# Side-chain edits in a nanobody designed against the RimM PRC barrel

A tryptophan on a β-strand was the most distinctive residue of this site on the PRC barrel domain of ribosome maturation factor RimM from Synechococcus sp. Near it lay a short loop and another strand rich in aliphatic side chains. The binder was a nanobody (VHH). Every structure and outcome described here was computed, and none was measured.

Target sequence: PEEYHYSDLIGLAVYHQGRLLGHVSAIWAAGQDVLEIATPDKRQVLIPFVKALVPVVDLEKGELQVQPPPGL

Starting nanobody sequence: EVQLVESGGGLVQPGRSLTLSCAASGFTISSFGMGWYRQAPGKQRELVAAILNNEILYADSVKGRFTISRDNAKNSIYLQMNSLRPEDTALYYCARMDSTGGMYVADVWGQGTQVTVSS

Here is the predicted structure of the unmutated complex.
Amino acid sequence: PEEYHYSDLIGLAVYHQGRLLGHVSAIWAAGQDVLEIATPDKRQVLIPFVKALVPVVDLEKGELQVQPPPGL
Amino acid sequence: EVQLVESGGGLVQPGRSLTLSCAASGFTISSFGMGWYRQAPGKQRELVAAILNNEILYADSVKGRFTISRDNAKNSIYLQMNSLRPEDTALYYCARMDSTGGMYVADVWGQGTQVTVSS
Repeated sequence: PEEYHYSDLIGLAVYHQGRLLGHVSAIWAAGQDVLEIATPDKRQVLIPFVKALVPVVDLEKGELQVQPPPGL
Repeated sequence: EVQLVESGGGLVQPGRSLTLSCAASGFTISSFGMGWYRQAPGKQRELVAAILNNEILYADSVKGRFTISRDNAKNSIYLQMNSLRPEDTALYYCARMDSTGGMYVADVWGQGTQVTVSS
């Protein structure tokens, strides 16, 4: 399984279907980790950090890909 | 109409407690994520605590002092704030978070209730 240090995830660009959603601004520790995403329009977005919702983590490109439902 | 109405703010001395309430109307809170955010003058709005389906989140700065809870019968959430500090001074907002598809996007906000912690 892939393990990531929280500091490696802060600041990564977050993409949904090729479109920039925002950047990781914080990580919240709970039963599972939850990513907070800073968006350009200052929406408050929290994404559970699980493979089904965050299938791609590319630290070399500084990017995450997410698969949220339509309407994000 | 969908509304969130916060109450319970006030001026208190350091070390004291307050309980904030957020009454929801126009939707059932059990179907959504719910959270408390706060914003001090000149600062960005920050998440304080949230109930997300089966998870409860707290900011590190409030963990152990604040408790979020939900009462589905009253369609309300609460924030019990103990051991208040001057840095907790802020306008506190209740937020509904749409959880379609497993992620949470805040889409309804209350008007806020002011908490001021000062000698």

Residues were numbered sequentially along each chain, without an antibody numbering scheme. In the starting model, target Trp28 was met by binder Leu47 from the framework and by Leu57 and Ala59 from CDR2. Binder Leu47 and Leu52 lay against target Leu46, while CDR3 ran beside the target strand from Gln44 to Pro48 and formed backbone hydrogen bonds with it. A script chose the edits. Each mutant was built on and compared with the working design, meaning the best design up to that point.

## Tyr104→Arg

Binder Tyr104, in CDR3, shared a backbone hydrogen bond with target Leu46 and rested against target Pro48. With arginine there, the mutant was far less likely to bind, by the model, and was dropped. No reliable complex was predicted. Arginine offers the same backbone groups, so the loss probably came from the side chain, a flexible cation being a poor substitute for a ring beside proline.

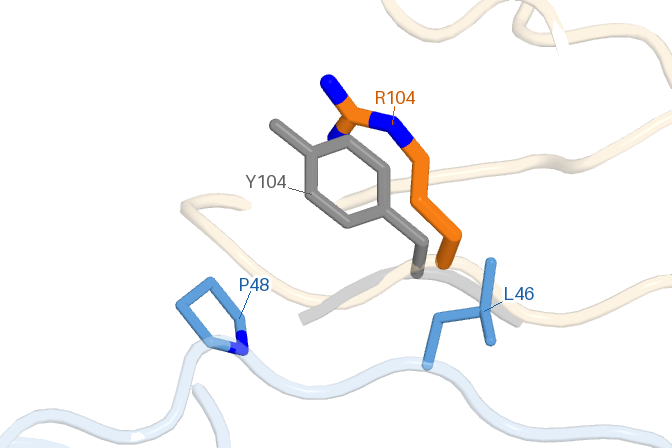
Tyr104→Arg is shown near target Leu46 and Pro48, with the old side chain in gray, the new one in orange and target residues in blue. Each close-up shows one of several predicted models, with close polar atoms joined by dashes; some don't hold up in repeat predictions, and the text doesn't count them.

## Glu55→Thr

In CDR2, Glu55 lay against target loop residues Ala30 and Gly31 and hydrogen-bonded to the Gly31 backbone. Threonine left the modelled likelihood of binding about the same and was not kept. It only grazed target Ala30 and Gln32, which suggested that the lost hydrogen bond had brought little net benefit.

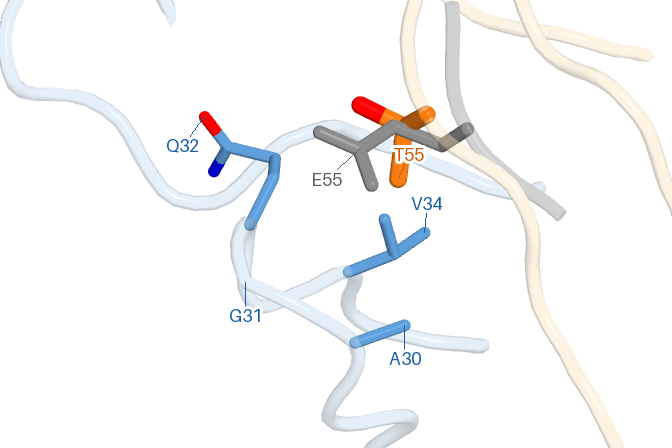
Glu55→Thr is shown with target Ala30, Gly31, Gln32 and Val34.

## Thr100→Phe

Thr100 in CDR3 had no lasting contact with the target. The model rated the phenylalanine mutant less likely to bind, so threonine stayed. The mutant could not be placed with confidence, and the contacts did not explain why. A bulky ring may have altered the shape of CDR3.

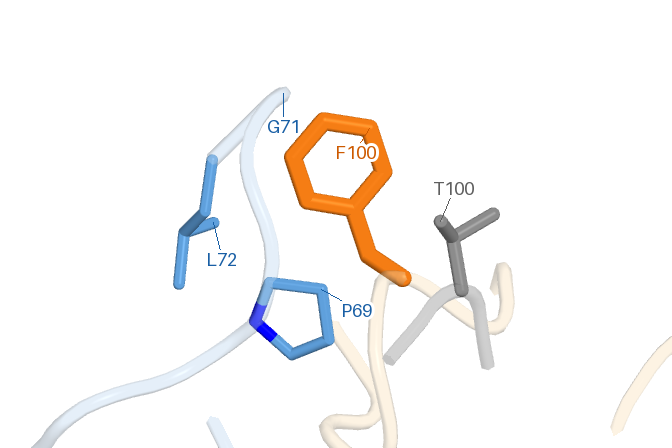
Thr100→Phe is shown with target Pro69, Gly71 and Leu72.

## Leu57→Asn

Leu57 of CDR2 was in contact with target Trp28 and Val34. Changing it to asparagine made binding less likely in the prediction, and the edit was discarded. No dependable arrangement of the two chains emerged. Asparagine resembles leucine in shape, but its amide would probably have given up water for a nonpolar patch that offered little in return.

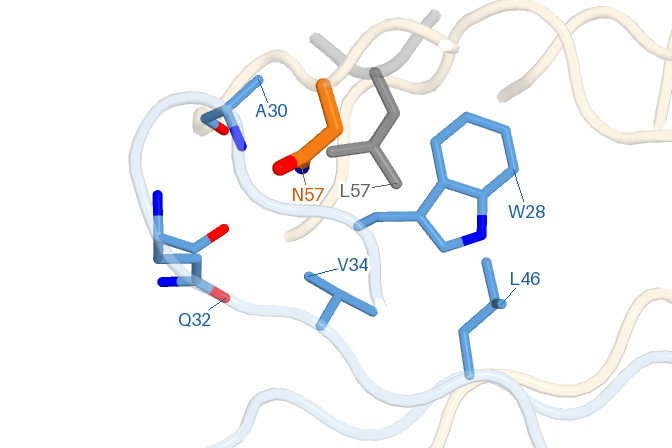
Leu57→Asn is shown among target Trp28, Ala30, Gln32, Val34 and Leu46.

## Ile56→Leu, Gly102→Tyr and Tyr104→Leu

Ile56 in CDR2 brushed target Ala30, and Gly102 in CDR3 brushed target Pro48 and Leu53. Binder Tyr104 had its backbone bond to target Leu46 and its contact with Pro48. By the model, the triple mutant was far less likely to bind, and none of its edits was retained. It yielded no trustworthy structure. Crowding at the former glycine and loss of the ring at 104 were both plausible causes, but they could not be separated.

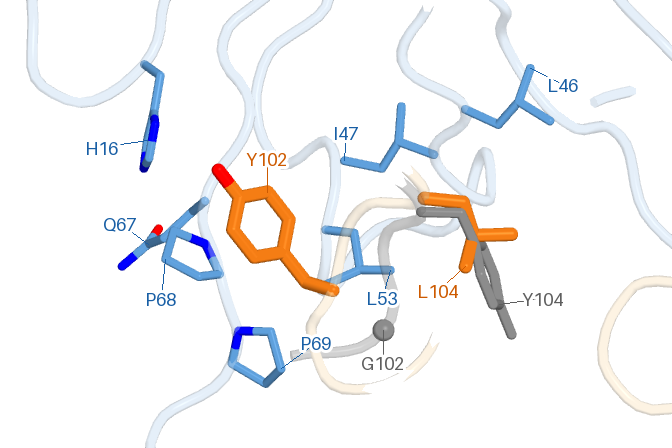
Gly102→Tyr and Tyr104→Leu are shown with target residues including His16, Leu46, Ile47 and Leu53.

## Glu55→Tyr

Tyrosine replaced the CDR2 glutamate that touched target Ala30 and Gly31. This mutant was predicted to be about as likely to bind as the working design, which kept glutamate. The tyrosine reached target Gln32 and Pro48, apparently exchanging one set of contacts for another of similar worth.

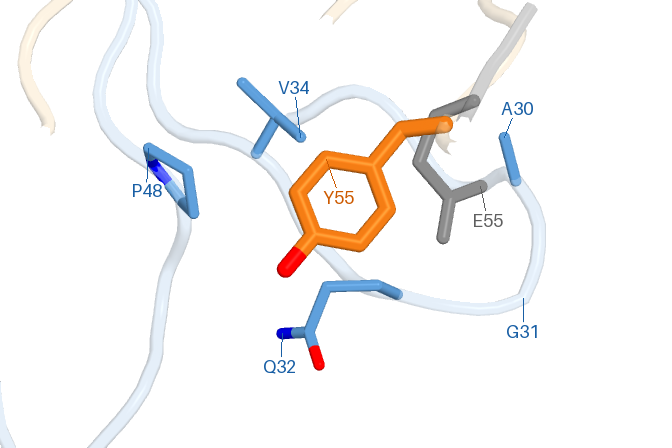
Glu55→Tyr is shown beside target Ala30, Gly31, Gln32, Val34 and Pro48.

## Tyr58→Pro, Gly102→Leu and Val105→Trp

Tyr58 in CDR2 made glancing contact with target Trp28. In CDR3, Gly102 skimmed target Pro48 and Leu53, and Val105 sat against target Val45. Together the edits left the nanobody less likely to bind, by the model, and they were set aside. The placement of the mutant was uncertain. Proline could have distorted the CDR2 backbone, or either larger CDR3 side chain could have crowded the interface, so no single edit could be blamed.

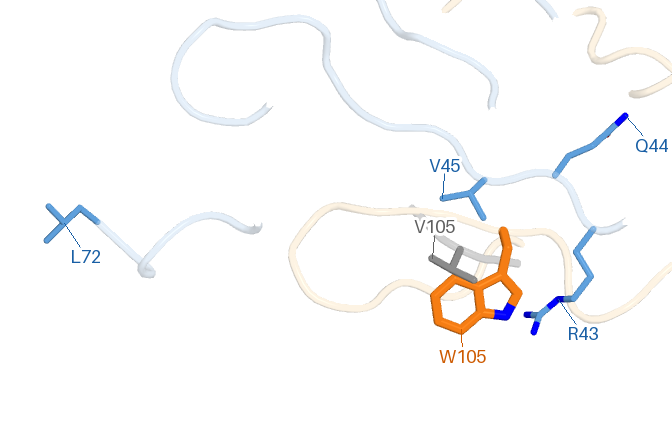
Val105→Trp is shown with target Arg43, Gln44, Val45 and Leu72.

## Tyr58→Ile

Here binder Tyr58, at the fringe of target Trp28, was changed on its own. The model found the isoleucine mutant more likely to bind, and it became the working design. Ile58 touched the tryptophan just as lightly, so direct contacts did not account for the gain. A β-branched residue may have steadied an extended backbone between binder Leu57 and Ala59, both of which met the ring.

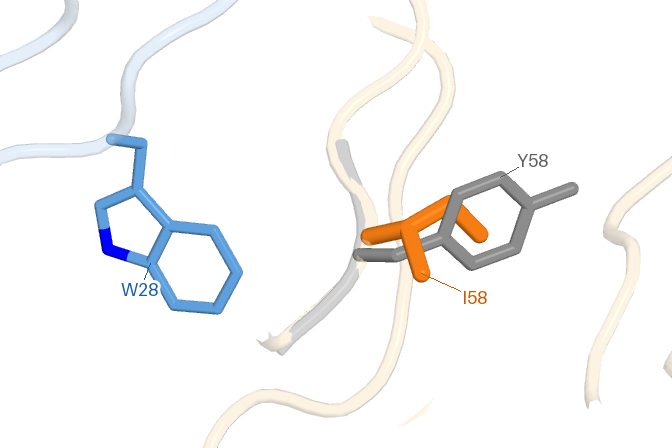
Tyr58→Ile is shown with target Trp28.

## Ile56→Leu

Ile56 in CDR2 had only a marginal contact with target Ala30. Swapping it for its isomer made no clear difference to the computed likelihood of binding, and isoleucine remained. Leucine kept the same faint contact. This tolerance pointed to the CDR3 edits as the trouble in the earlier triple mutant containing Ile56→Leu, although the working design had since changed.

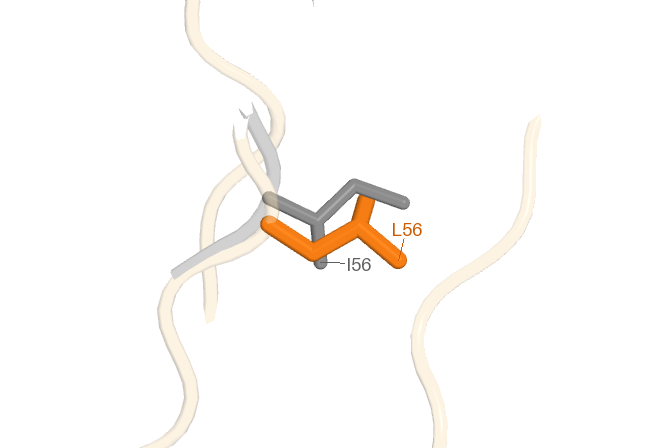
Ile56→Leu is shown with no target residue near enough to be drawn.

## Glu55→Leu

In the working design, Glu55 still lay on target Gly31 and hydrogen-bonded to its backbone. With leucine in its place the nanobody was more likely to bind, by the model, and the edit was carried forward alongside Ile58. Leu55 settled against target Gln32. Tyrosine had also reached that residue without benefit, and threonine had removed the charge without benefit, so the particular fit of a medium-sized aliphatic side chain may have mattered. Those mutants, however, had been made before Ile58 was present.

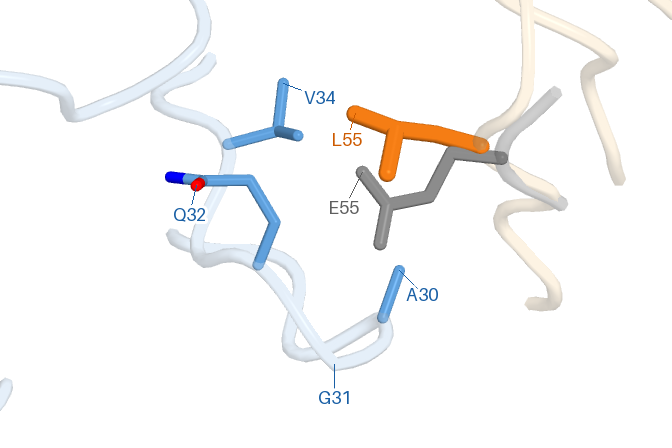
Glu55→Leu is shown next to target Ala30, Gly31, Gln32 and Val34.

## Leu57→Trp

Tryptophan was substituted for binder Leu57, which bridged target Trp28 and Val34. Predicted binding became far less likely, and leucine was retained. The model gave no convincing complex. The indole was probably too large for the space, and taken with the asparagine mutant this suggested a position sensitive to both size and polarity.

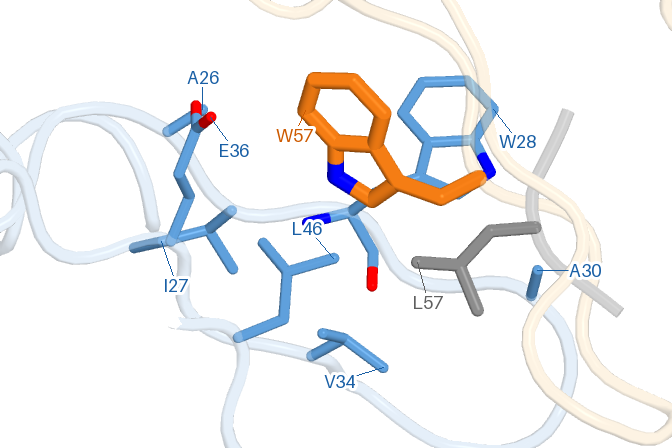
Leu57→Trp is shown with target residues including Trp28, Ala30, Val34 and Leu46.

## Ile58→Met

Ile58 of CDR2 made only slight contact with target Trp28. The methionine mutant was neither clearly more nor less likely to bind in the model, so isoleucine stayed. Met58 likewise skimmed the tryptophan, and elsewhere binder Met103 gained a contact with target Pro68. Because unbranched methionine served about equally well, the earlier gain at 58 probably owed more to replacing tyrosine with a slimmer nonpolar residue than to β-branching.

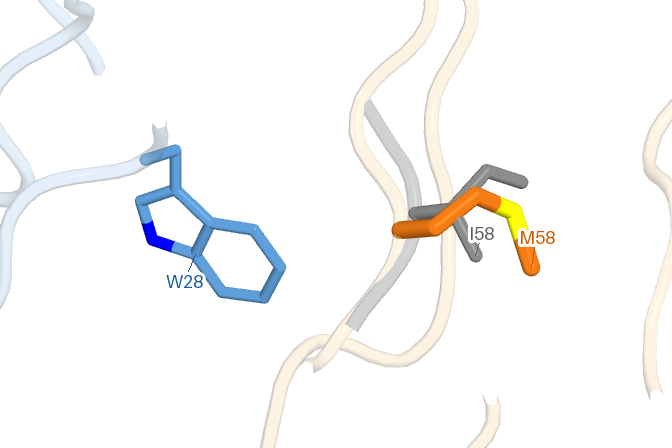
Ile58→Met is shown with target Trp28.

## Ala59→Ile

The methyl group of Ala59, in CDR2, rested on target Trp28. Enlarging it to isoleucine gave a mutant that was less likely to bind, by the model, and it was not adopted. Ile59 still met the tryptophan, and binder Val105 picked up a contact with target Leu72. The added bulk may have shifted how the nanobody sat, and the new contact evidently did not compensate.

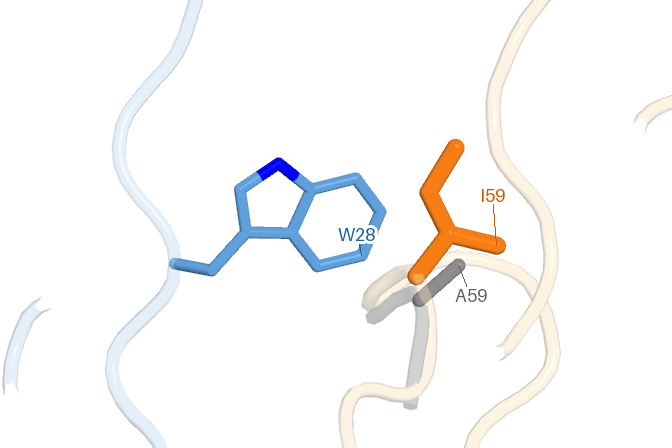
Ala59→Ile is shown beside target Trp28.

## Met103→Trp

Met103 in CDR3 leaned on target Ile47. With tryptophan, the predicted chance of binding was essentially unchanged, and the working design kept methionine. The indole spread across target His16, Leu21, Ile47 and Val66. This surface apparently had room for a large ring, but the contacts did not explain why the wider coverage brought no gain.

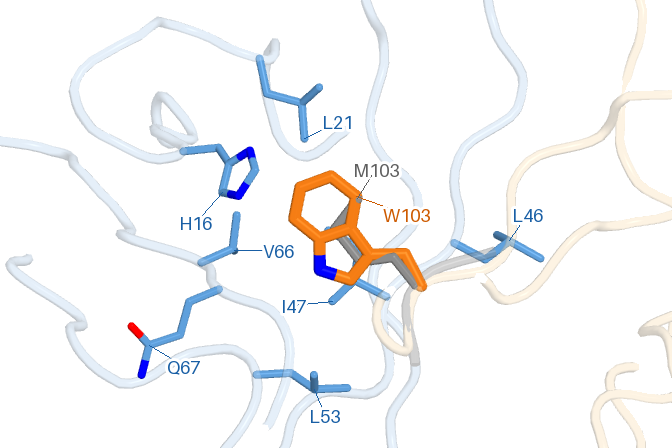
Met103→Trp is shown with target residues including His16, Leu21, Ile47 and Val66.

## Ser99→Glu

Ser99 in CDR3 made no persistent contact with the target. The glutamate mutant came out about level with the working design in modelled likelihood of binding and was not taken further. Glu99 also found no steady partner, although binder Met97 now lay against target Leu46. The new charge probably remained in solvent.

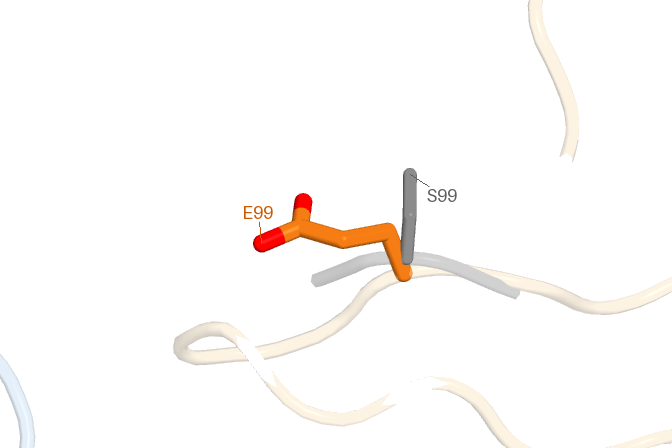
Ser99→Glu is shown without target residues, none being close enough to draw.

## Tyr104→Phe

This edit removed only the hydroxyl of binder Tyr104, which paired with the backbone of target Leu46 and touched Pro48. By the model, binding was about as likely as before, and tyrosine was left in place. Phe104 preserved both interactions. Set beside the arginine mutant, this suggested that the ring was useful and the hydroxyl dispensable.

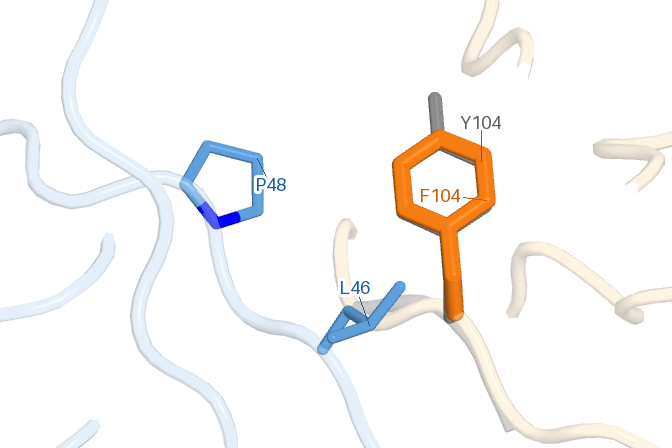
Tyr104→Phe is shown with target Leu46 and Pro48.

## Asn53→Gly, Met97→Leu and Val105→Glu

Asn53 in CDR2 had no stable target contact. In CDR3, Met97 lightly touched target Leu46, and Val105 lay against target Val45. The combined mutant was more likely to bind, by the model, and all three edits entered the working design.

Glu105 kept the contact with target Val45 and also lay along target Arg43, forming a salt bridge with it. Binder Gly53 had no steady contact, and Leu97 still only grazed target Leu46. Some interactions disappeared: binder Tyr37 left target Gln44, binder Tyr104 left target Pro48, and binder Ala106 lost its backbone hydrogen bond to target Gln44. The salt bridge was the most visible explanation for the net gain, since glutamate can lay its methylene groups on a valine while its carboxylate meets an arginine. No mutant isolated it, however, and the other two edits may have contributed.

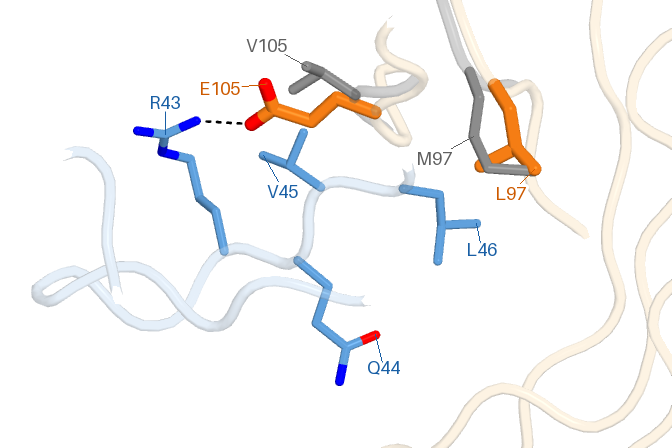
Val105→Glu and Met97→Leu are shown with target Arg43, Gln44, Val45 and Leu46.

## Leu52→Val, Leu57→Thr and Tyr104→Phe

In CDR2, Leu52 touched target Leu46, and Leu57 now contacted target Trp28, Ala30 and Val34. Binder Tyr104 retained its backbone bond to target Leu46. The model judged this mutant far less likely to bind, and the working design stood. No credible binding geometry was found. Tyr104→Phe had been neutral in an earlier background, so the likelier cause was the shortening of one or both leucines, with threonine also bringing a hydroxyl to a nonpolar patch.

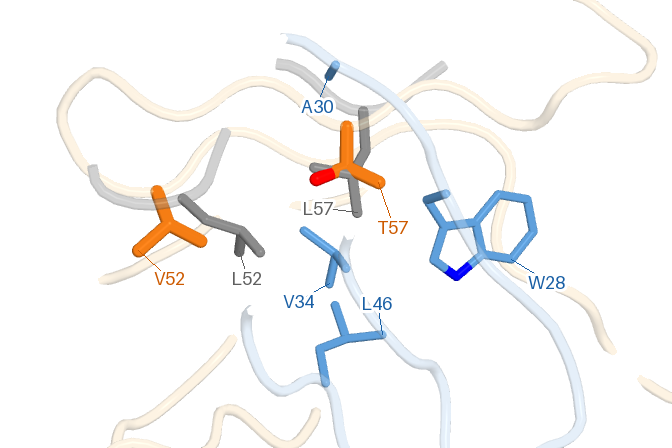
Leu57→Thr and Leu52→Val are shown with target Trp28, Ala30, Val34 and Leu46.

## The final design and the preferences of the site

The best design overall carried Asn53→Gly, Glu55→Leu, Tyr58→Ile, Met97→Leu and Val105→Glu. By the model it was far more likely to bind than the starting nanobody, and its interface was predicted with confidence.

Final nanobody sequence: EVQLVESGGGLVQPGRSLTLSCAASGFTISSFGMGWYRQAPGKQRELVAAILGNLILIADSVKGRFTISRDNAKNSIYLQMNSLRPEDTALYYCARLDSTGGMYEADVWGQGTQVTVSS

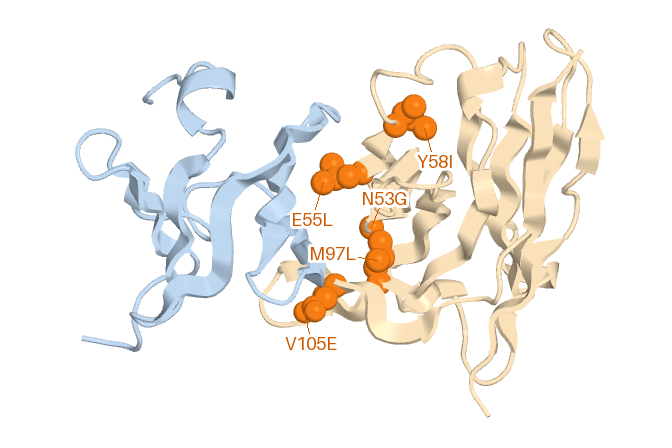
The whole final complex is shown with the target in pale blue, the binder in pale orange and the side chains that differ from the start as orange spheres.

The predictions favored a closely fitted nonpolar surface over target Trp28, Val34 and Leu46, supplied by binder Leu47, Leu52, Leu57 and Ala59. Leucine was preferred at 57 and the small alanine at 59, whereas Leu47 was never varied and Leu52 never alone. At the rim, they favored leucine at 55 against target Gln32, and isoleucine or methionine over tyrosine at 58.

Along the target strand, they favored an aromatic residue at binder position 104 with its backbone paired to target Leu46, and accepted either methionine or tryptophan at 103 over target Ile47. Glutamate at 105, facing target Arg43 and Val45, was favored in the company of binder Gly53 and Leu97. The changes to avoid, by the model, were a polar or very large residue at 57, added bulk at 59, phenylalanine at 100 and arginine at 104.